Target, cytidylate kinase from the DPANN group (possibly a single domain): MYDKTIIIFGFSGSGKSTSANEVGKTLKLRVVHPSSILRNIIEKKEVDTKHTTHNEGFWESREGMKMFMDRLNEKVPPDVISDRIILREAEKGNVVIDSWSLPWIARKGIKIYLKADITTRAKRVAARDGISYESALNAVRIKDKETRRLFKKVYGFDIKMDLKVFDSIISTDGKSRKEVIGEIINVIGINKVSGKSHTL

Starting binder, a nanobody: QVQLVETGGGLVQAGGSLRLSCAASGNTFIFNYMGWFRQAPGKQRELVAAISNGGITDYADSVKGRFTISRDNTKGSVYLQMNSLKPEDTAVYYCAAVEILGGGGALNYWGRGTQVTVSS

Structure prediction before any mutation:
Amino acid sequence: MYDKTIIIFGFSGSGKSTSANEVGKTLKLRVVHPSSILRNIIEKKEVDTKHTTHNEGFWESREGMKMFMDRLNEKVPPDVISDRIILREAEKGNVVIDSWSLPWIARKGIKIYLKADITTRAKRVAARDGISYESALNAVRIKDKETRRLFKKVYGFDIKMDLKVFDSIISTDGKSRKEVIGEIINVIGINKVSGKSHTL
Amino acid sequence: QVQLVETGGGLVQAGGSLRLSCAASGNTFIFNYMGWFRQAPGKQRELVAAISNGGITDYADSVKGRFTISRDNTKGSVYLQMNSLKPEDTAVYYCAAVEILGGGGALNYWGRGTQVTVSS
């Protein structure tokens, strides 16, 4: 088993979470989704209460909502608290993580950017949410702008322009899921042979 | 820019009712959560009510049965119906909204607040 950390980044609609799952399944790696880390903290704090173990839809539950809304008053944004925990998971190795922040804040790992054109992402969002393409395109545009502003303000980097951190940028436009996964695995294999960061 | 704007505050006698409204300007995506906080003089800001995009609600114990939160996802707005108001409900009420990012992040927004004053 290769002791590596794989970090997959992409904007909404790029398929980063699905790709993380498929890579983890194919390579027999742990998969960590940062959105689920806060749930694990809550479960540990509530182990002695009426705890249910369903992972799906936690952020749609009353408990997930209450946890997040209660933390809006904290001096430290909820996402910053998650970064420390996610960094610890990345340091353990043998893991695939789909993360917005880790490419820039983690010292180690194979860092892969899944790039998709805004039109491709808007079509996926429109289909997923059952809304018009025009509405999805406008929503994606606004969300990208707001997300870039947040990360620039909180961390000081531009998630669209500061791309030197990535070992590979893989376009997903016009490719099947299997083609994208194959490219990700190829990047991992090149880095395994070199033992360090590697240019494709 | 996404901004939250509260309306509906004011002065009301104890036992009366008010309806707060909050709308998100410059936004076409549906927030995962919207809610209301309040801050009384000399106290910490506290969560009053929250509602998910799917309609799941949560309330502070002090307002259960008196306050009702609702939202209109088409308009991007959230409402707080406040009935049976008490002097201790006097506070600045803030609208808040959250959009959870799938890779471990969130977009968080606060309104500027609206004063609610309940006289005895």

The site is mostly helical. On one side, target Trp59, Met65, Phe68, Met69 and Leu72 offer a hydrophobic surface, with Arg62 and Asn73 supplying polar contacts. On the other lie target Ile142, Lys143, Glu146 and Leu150, while the binder's CDR3 loop reaches target Trp100.

Every structure and binding effect described here is computed, not measured. Numbering is sequential along each chain rather than by an antibody scheme, and residues belong to the binder unless assigned to the target. Each mutant is made from, and compared with, the baseline: the best design so far.

What does p.Asn32Lys do in CDR1?

Prediction: The edit is expected to help. Asn32 has no steady target contact, whereas the longer, positive lysine forms a salt bridge with target Glu60. That pairing probably outweighs the loss of Tyr33's packing on target Trp59. Lys32 joins the baseline.

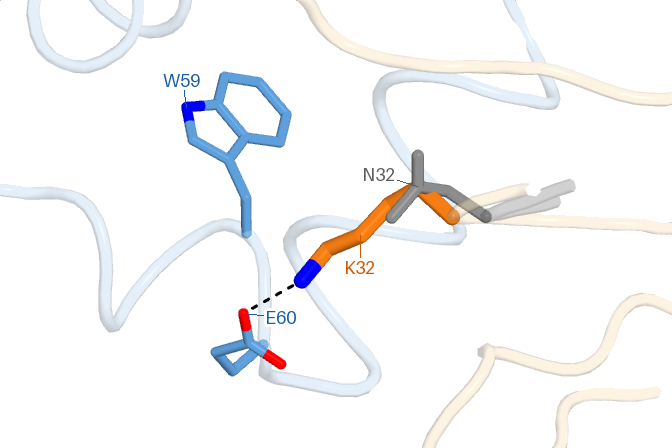
The p.Asn32Lys edit near target Trp59 and Glu60, with the old side chain gray, the new one orange and target residues blue. In every panel, a dashed line is a polar contact in that particular model; the description keeps to bonds found in a majority of the models.

How does p.Leu107Met, in CDR3, affect the complex?

Prediction: It is predicted to destabilize the complex greatly. Leucine rests against target Glu146 and Leu150, but methionine keeps only Glu146. A flexible, unbranched chain seems to fit less well here, and a new salt bridge from Asp58 to target Lys66 does not compensate.

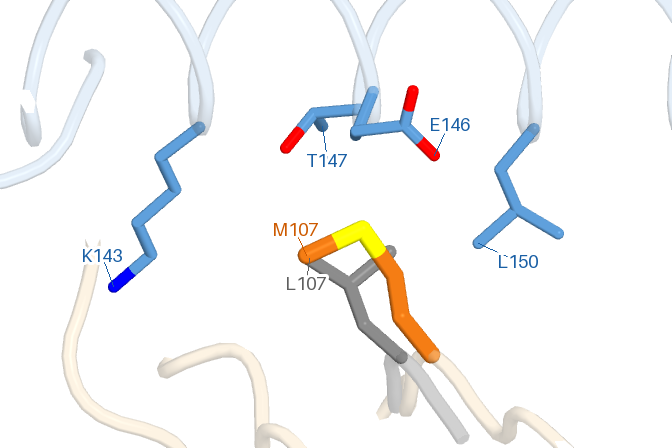
The p.Leu107Met edit with target Lys143, Glu146, Thr147 and Leu150.

What follows from combining p.Phe29Met in CDR1 with p.Gly103Asn in CDR3?

Prediction: This mutant underperforms in silico. Met29 retains phenylalanine's contacts with target Ile142 and Lys143 but loses Ala139. Asn103 leans on target Trp100, giving up glycine's backbone hydrogen bond to it. Thr28 also leaves target Ile142, while Ile30 and Leu101 pick up contacts. Either edit could be responsible.

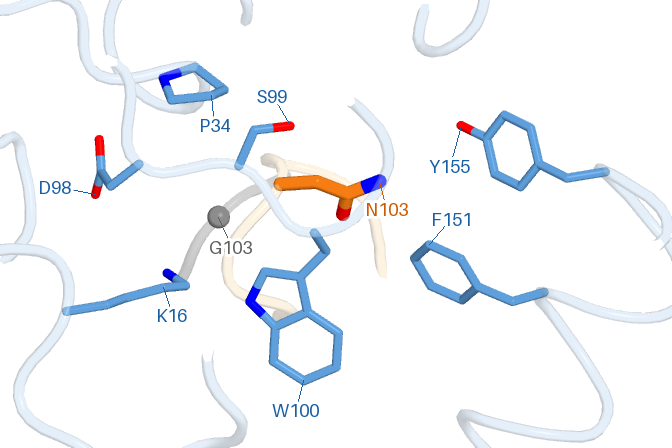
The p.Gly103Asn edit with target residues including Lys16, Pro34 and Trp100.

How do p.Thr28Asn and p.Tyr33Val fare together in CDR1?

Prediction: The predicted effect is strongly negative, and no reliable bound arrangement emerges. In the baseline, Thr28 touches target Ile142, while Tyr33 hydrogen-bonds to the backbone of target Trp59 and lies against Met65, Phe68 and Met69 of the target. Valine lacks tyrosine's reach and hydroxyl, a plausible cost, though the edits are not tested separately.

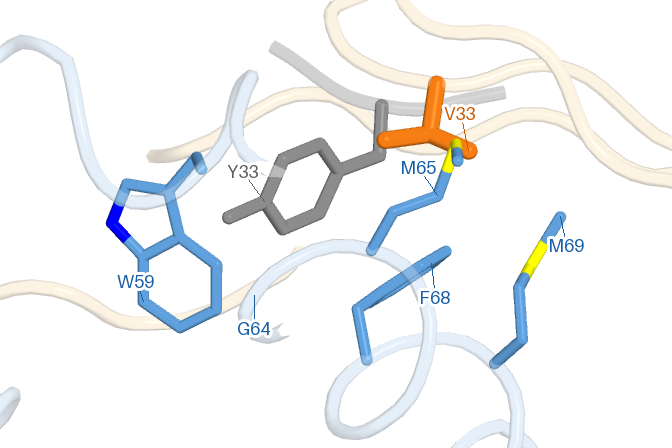
The p.Tyr33Val edit with target Trp59, Met65, Phe68 and Met69.

What happens with p.Asn27Ile, also in CDR1?

Prediction: The edit is expected to hurt. Both the polar asparagine and the hydrophobic isoleucine only graze target Ile142, so the contacts do not explain the decline.

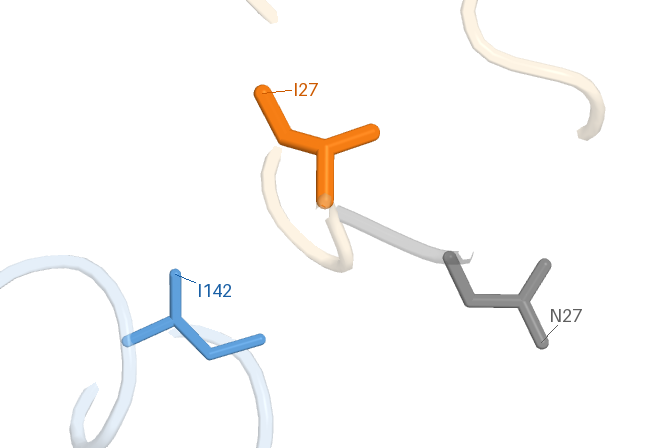
The p.Asn27Ile edit beside target Ile142, with the old binder laid onto the new pose.

What is the effect of p.Tyr109Phe in CDR3?

Prediction: It is predicted to diminish binding. The ring still meets target Glu146, but without a hydroxyl it no longer hydrogen-bonds there, which is the likely cost. Elsewhere, Thr28 and Ile30 lose contacts, while Val2 gains a backbone hydrogen bond to target Glu146 and Asp58 pairs with target Lys66.

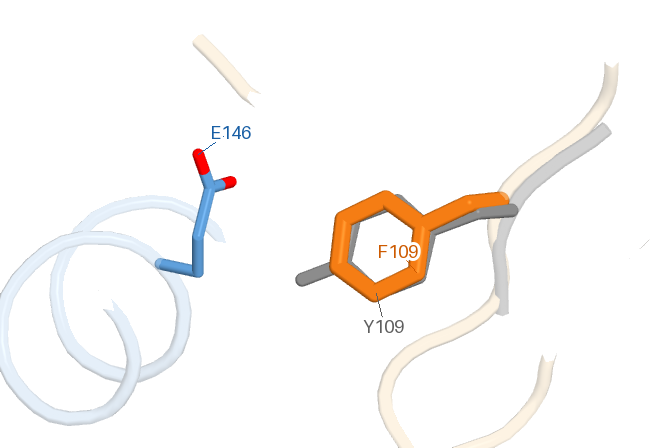
The p.Tyr109Phe edit beside target Glu146.

How does CDR1 respond to p.Asn27Asp with p.Tyr33Ile?

Prediction: The mutant underperforms badly in silico. Position 27 stays peripheral, brushing target Asn138 instead of Ile142. Ile33 keeps the hydrophobic contacts with target Met65, Phe68 and Met69 but loses the hydrogen bond to target Trp59. Lys32 also trades its salt bridge for a position near the like charge of target Arg128. These polar losses may explain the drop, without showing which edit causes it.

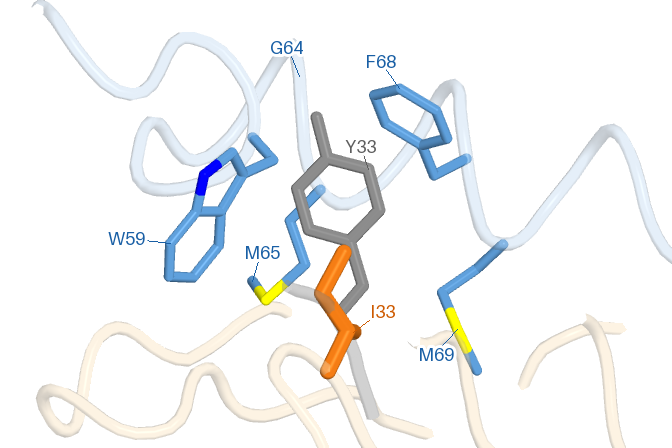
The p.Tyr33Ile edit with target Trp59, Met65, Phe68 and Met69.

What does p.Leu101Gly do in CDR3?

Prediction: It is predicted to destabilize the complex severely, leaving the binder's placement uncertain. Leu101 sits against target Trp100. Glycine removes that hydrophobic side chain and may also loosen the loop.

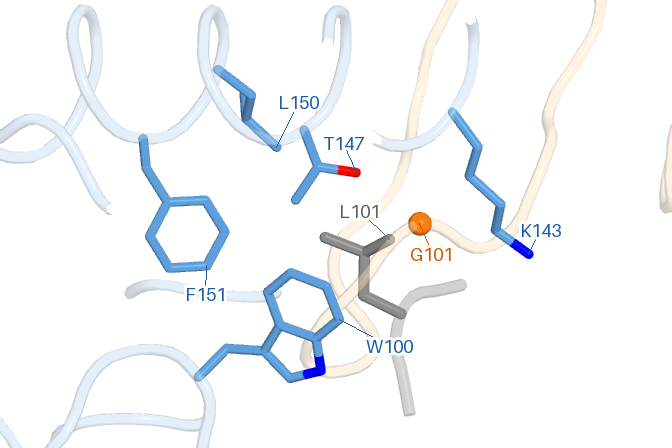
The p.Leu101Gly edit with target Trp100, Lys143, Thr147, Leu150 and Phe151.

What comes of p.Ile56Glu in CDR2 alongside p.Tyr109His in CDR3?

Prediction: The pair is expected to hurt greatly, and the model finds no dependable pose. In the baseline, Ile56 packs against target Arg62 and Tyr109 hydrogen-bonds to target Glu146. Glutamate might in principle pair with arginine, but it sacrifices hydrophobic surface, and histidine is shorter than tyrosine. Their separate effects are unknown.

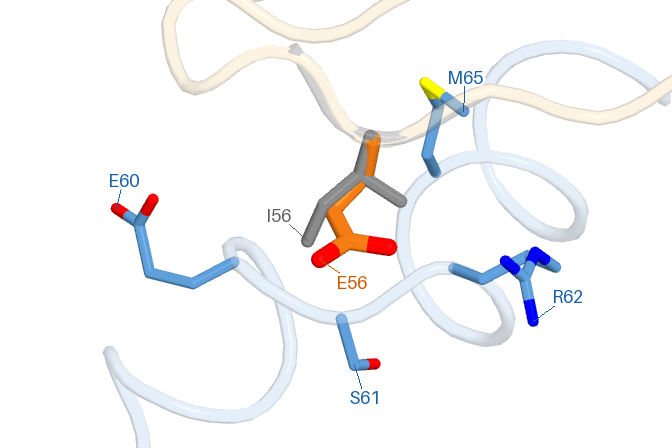
The p.Ile56Glu edit near target Glu60, Arg62 and Met65, with the mutant laid onto the baseline's pose.

How does a mutant carrying p.Tyr33Phe in CDR1 and p.Gly103Arg in CDR3 compare?

Prediction: Its predicted effect is sharply negative, with no trustworthy pose. Phenylalanine lacks the hydroxyl for Tyr33's bond to target Trp59. Arginine adds bulk and charge where glycine's backbone bonds to target Trp100. Either change, or both, could disturb the fit.

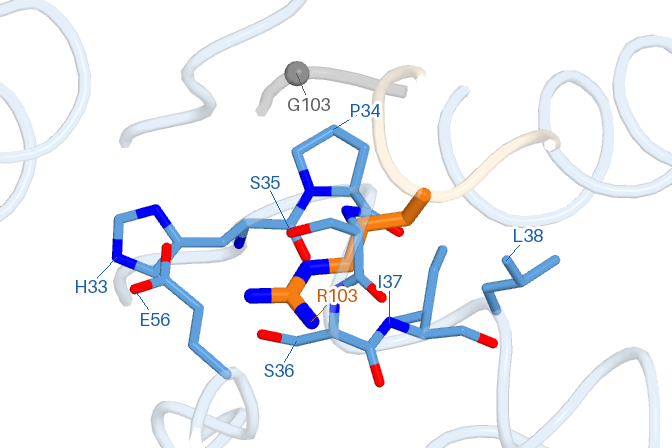
The p.Gly103Arg edit near target His33, Pro34, Ser35 and Glu56, with the mutant laid onto the baseline's pose.

What is the result of p.Gly104Trp in CDR3?

Prediction: The edit is predicted to diminish binding. Glycine only skims target Pro34, Ser35 and Trp100, whereas tryptophan presses on target Pro34 and Asp79. Leu101 gains target Thr147, but Gly103 loses its backbone bond to target Trp100. The ring may shift the loop at a cost that its new contacts do not repay.

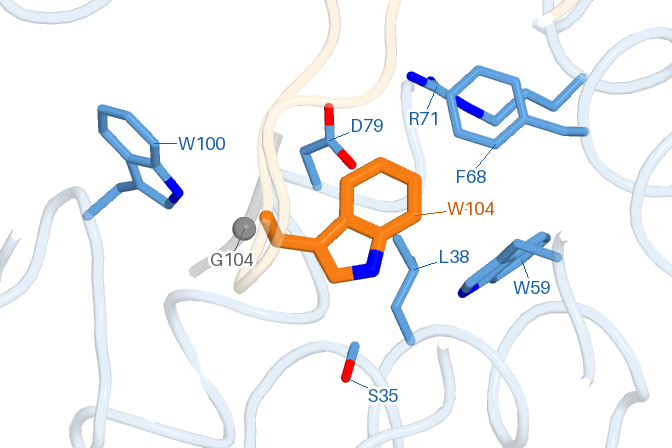
The p.Gly104Trp edit with target residues including Ser35, Asp79 and Trp100.

How does p.Tyr33Ser behave on its own in CDR1?

Prediction: It underperforms by a wide margin in silico, with no convincing pose. Serine has a hydroxyl but is probably too short to reach the backbone of target Trp59 or cover target Met65, Phe68 and Met69. This single edit suggests that tyrosine's large ring matters.

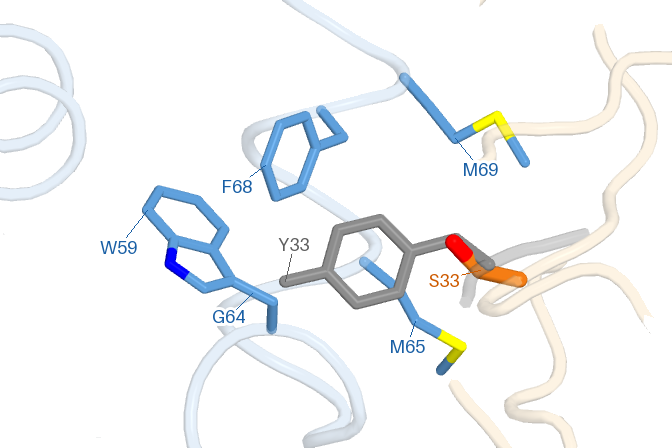
The p.Tyr33Ser edit with target Trp59, Met65, Phe68 and Met69.

What happens in CDR3 with p.Leu107Val?

Prediction: The edit is expected to hurt severely, and the binder cannot be placed reliably. Valine is branched but shorter, so it may not span target Glu146 and Leu150 as leucine does. Together with the methionine result, this points to shape as well as hydrophobicity.

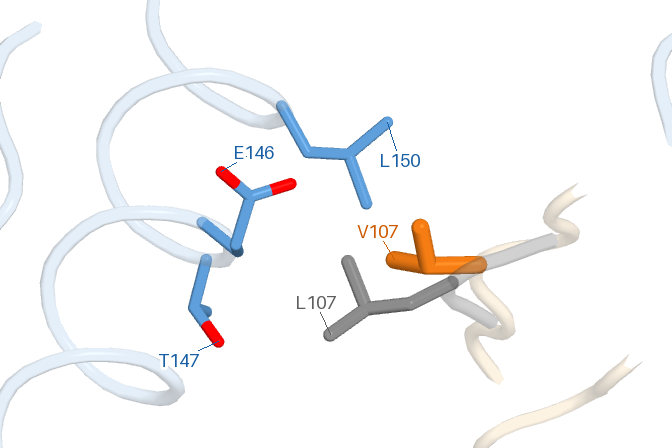
The p.Leu107Val edit near target Glu146, Thr147 and Leu150, with the mutant laid onto the baseline's pose.

What does p.Ile51Val do in CDR2?

Prediction: The predicted effect is essentially neutral. Both residues make only glancing contact with target Met65, so a methyl group probably matters little here. Val98 gains target Met69 and Ile30 loses target Asp129. The baseline keeps Ile51.

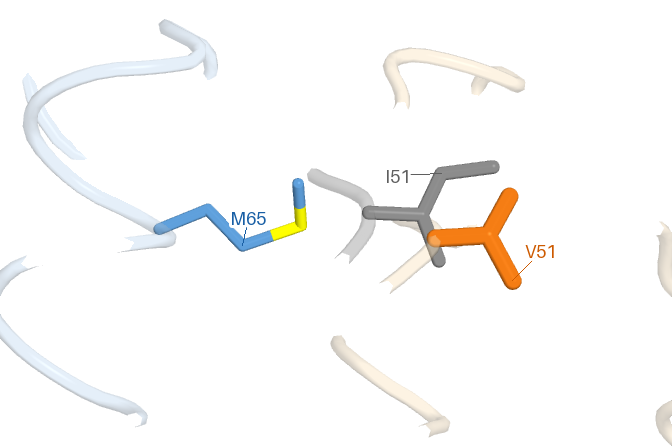
The p.Ile51Val edit beside target Met65.

How do p.Ile30Thr in CDR1 and p.Asp58Trp in CDR2 fare together?

Prediction: This mutant outperforms the baseline in silico. Thr30 gives up isoleucine's contact with target Asp129. Trp58 meets target Arg62 and Lys66, as aspartate does, but its broad ring may better suit their long, positively charged side chains. Asn108 gains a hydrogen bond to target Arg71, and Val98 replaces Ala50 against target Met69. Neither edit can be credited alone, and both enter the baseline.

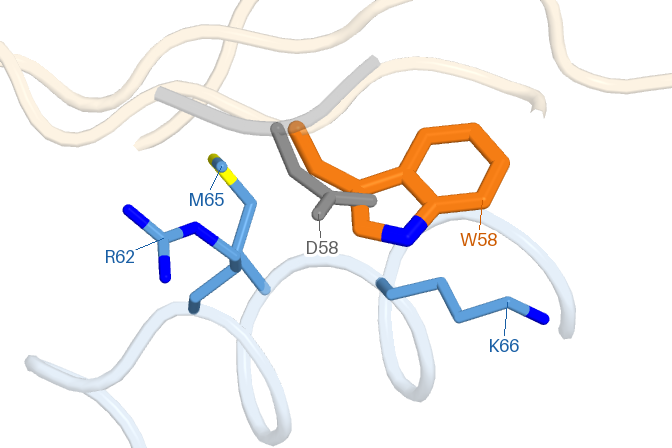
The p.Asp58Trp edit with target Arg62, Met65 and Lys66.

What is the effect of p.Leu101Val in CDR3?

Prediction: It is predicted to diminish binding substantially. Valine makes a backbone hydrogen bond to target Trp100 but loses leucine's packing there. The bonds from Gly103 to target Trp100 and from Asn108 to target Arg71 also disappear. As with glycine, a smaller residue seems unable to fill the space.

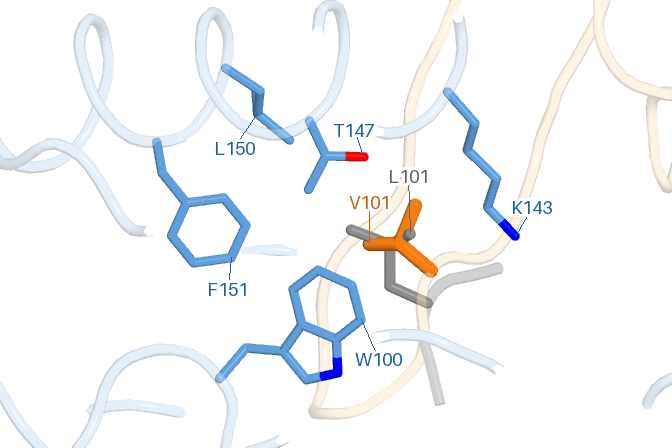
The p.Leu101Val edit with target Trp100, Lys143, Thr147, Leu150 and Phe151.

What follows from p.Trp58Lys in CDR2?

Prediction: A large negative effect is predicted. Lysine keeps target Lys66 but loses target Arg62, and Asn108's bond to target Arg71 goes too. Losing the ring and placing a positive charge beside two others probably both contribute.

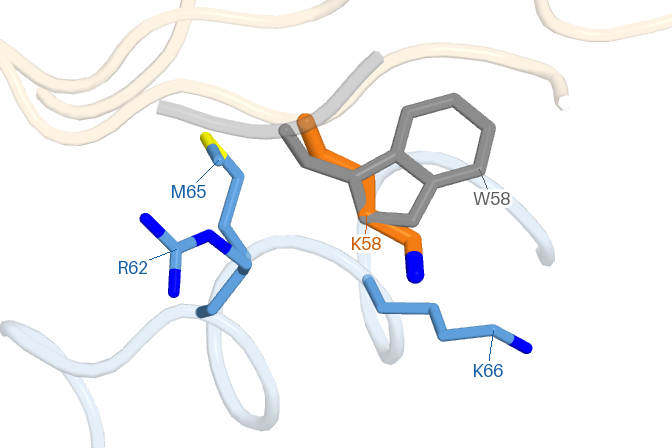
The p.Trp58Lys edit with target Arg62, Met65 and Lys66.

How does p.Gly105Trp, in CDR3, affect the complex?

Prediction: The edit is predicted to boost binding. Glycine scarcely reaches target Asp79, whereas tryptophan nestles among target Asp79, Asp83, Trp100, Leu150, Phe151, Val154 and Tyr155. Filling this largely hydrophobic pocket apparently outweighs losing Gly103's backbone bond to target Trp100. Thr28 also gains a hydrogen bond to the backbone of target Ala139. Trp105 joins the baseline.

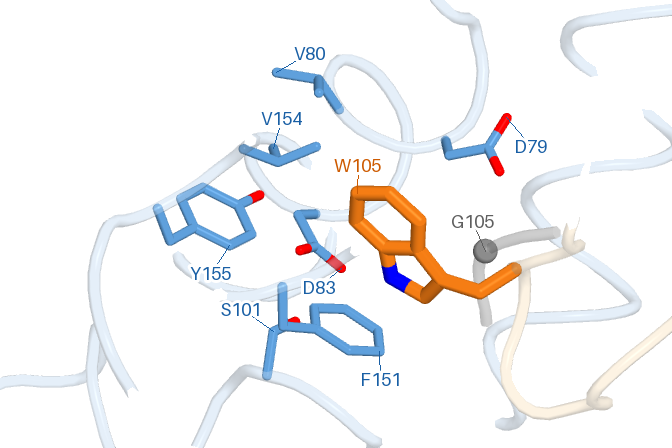
The p.Gly105Trp edit with target residues including Asp79, Asp83, Phe151, Val154 and Tyr155.

The best design overall carries p.Ile30Thr, p.Asn32Lys, p.Asp58Trp and p.Gly105Trp. It far outperforms the start in silico, and its interface is modelled with confidence.

Final sequence: QVQLVETGGGLVQAGGSLRLSCAASGNTFTFKYMGWFRQAPGKQRELVAAISNGGITWYADSVKGRFTISRDNTKGSVYLQMNSLKPEDTAVYYCAAVEILGGGWALNYWGRGTQVTVSS

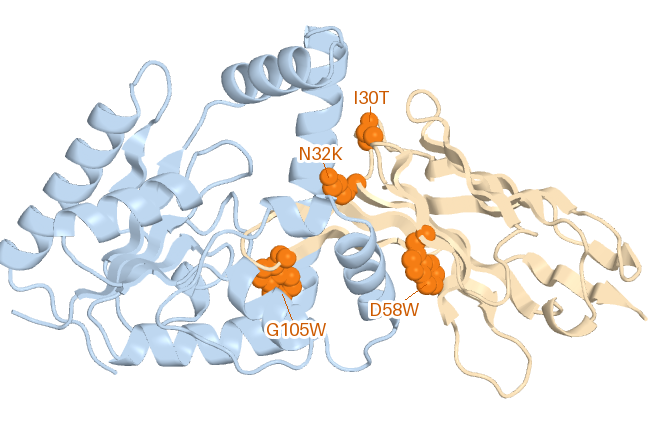
The whole final complex, with the target pale blue, the binder pale orange and side chains that differ from the start as orange spheres.

For this target, the predictions favor large aromatic side chains where there is surface to cover: Trp105 in the pocket by target Phe151 and Tyr155, Trp58 against target Arg62 and Lys66, and Tyr33 over target Met65, Phe68 and Met69. They favor leucine at 101 and 107, against target Trp100 and Leu150 respectively. Polar groups fare well when they reach a partner, as Lys32 does with target Glu60, Tyr109 with target Glu146 and Tyr33 with the backbone of target Trp59. Framework Phe37, Leu47 and Trp110 also cover the target's hydrophobic surface, though they remain untested.

The predictions disfavor shrinking residues 33, 101 or 107, methionine at 107, removing Tyr109's hydroxyl, and lysine at 58. Bulk is favored only where it fits: tryptophan is expected to help at 105 but to hurt at neighboring 104.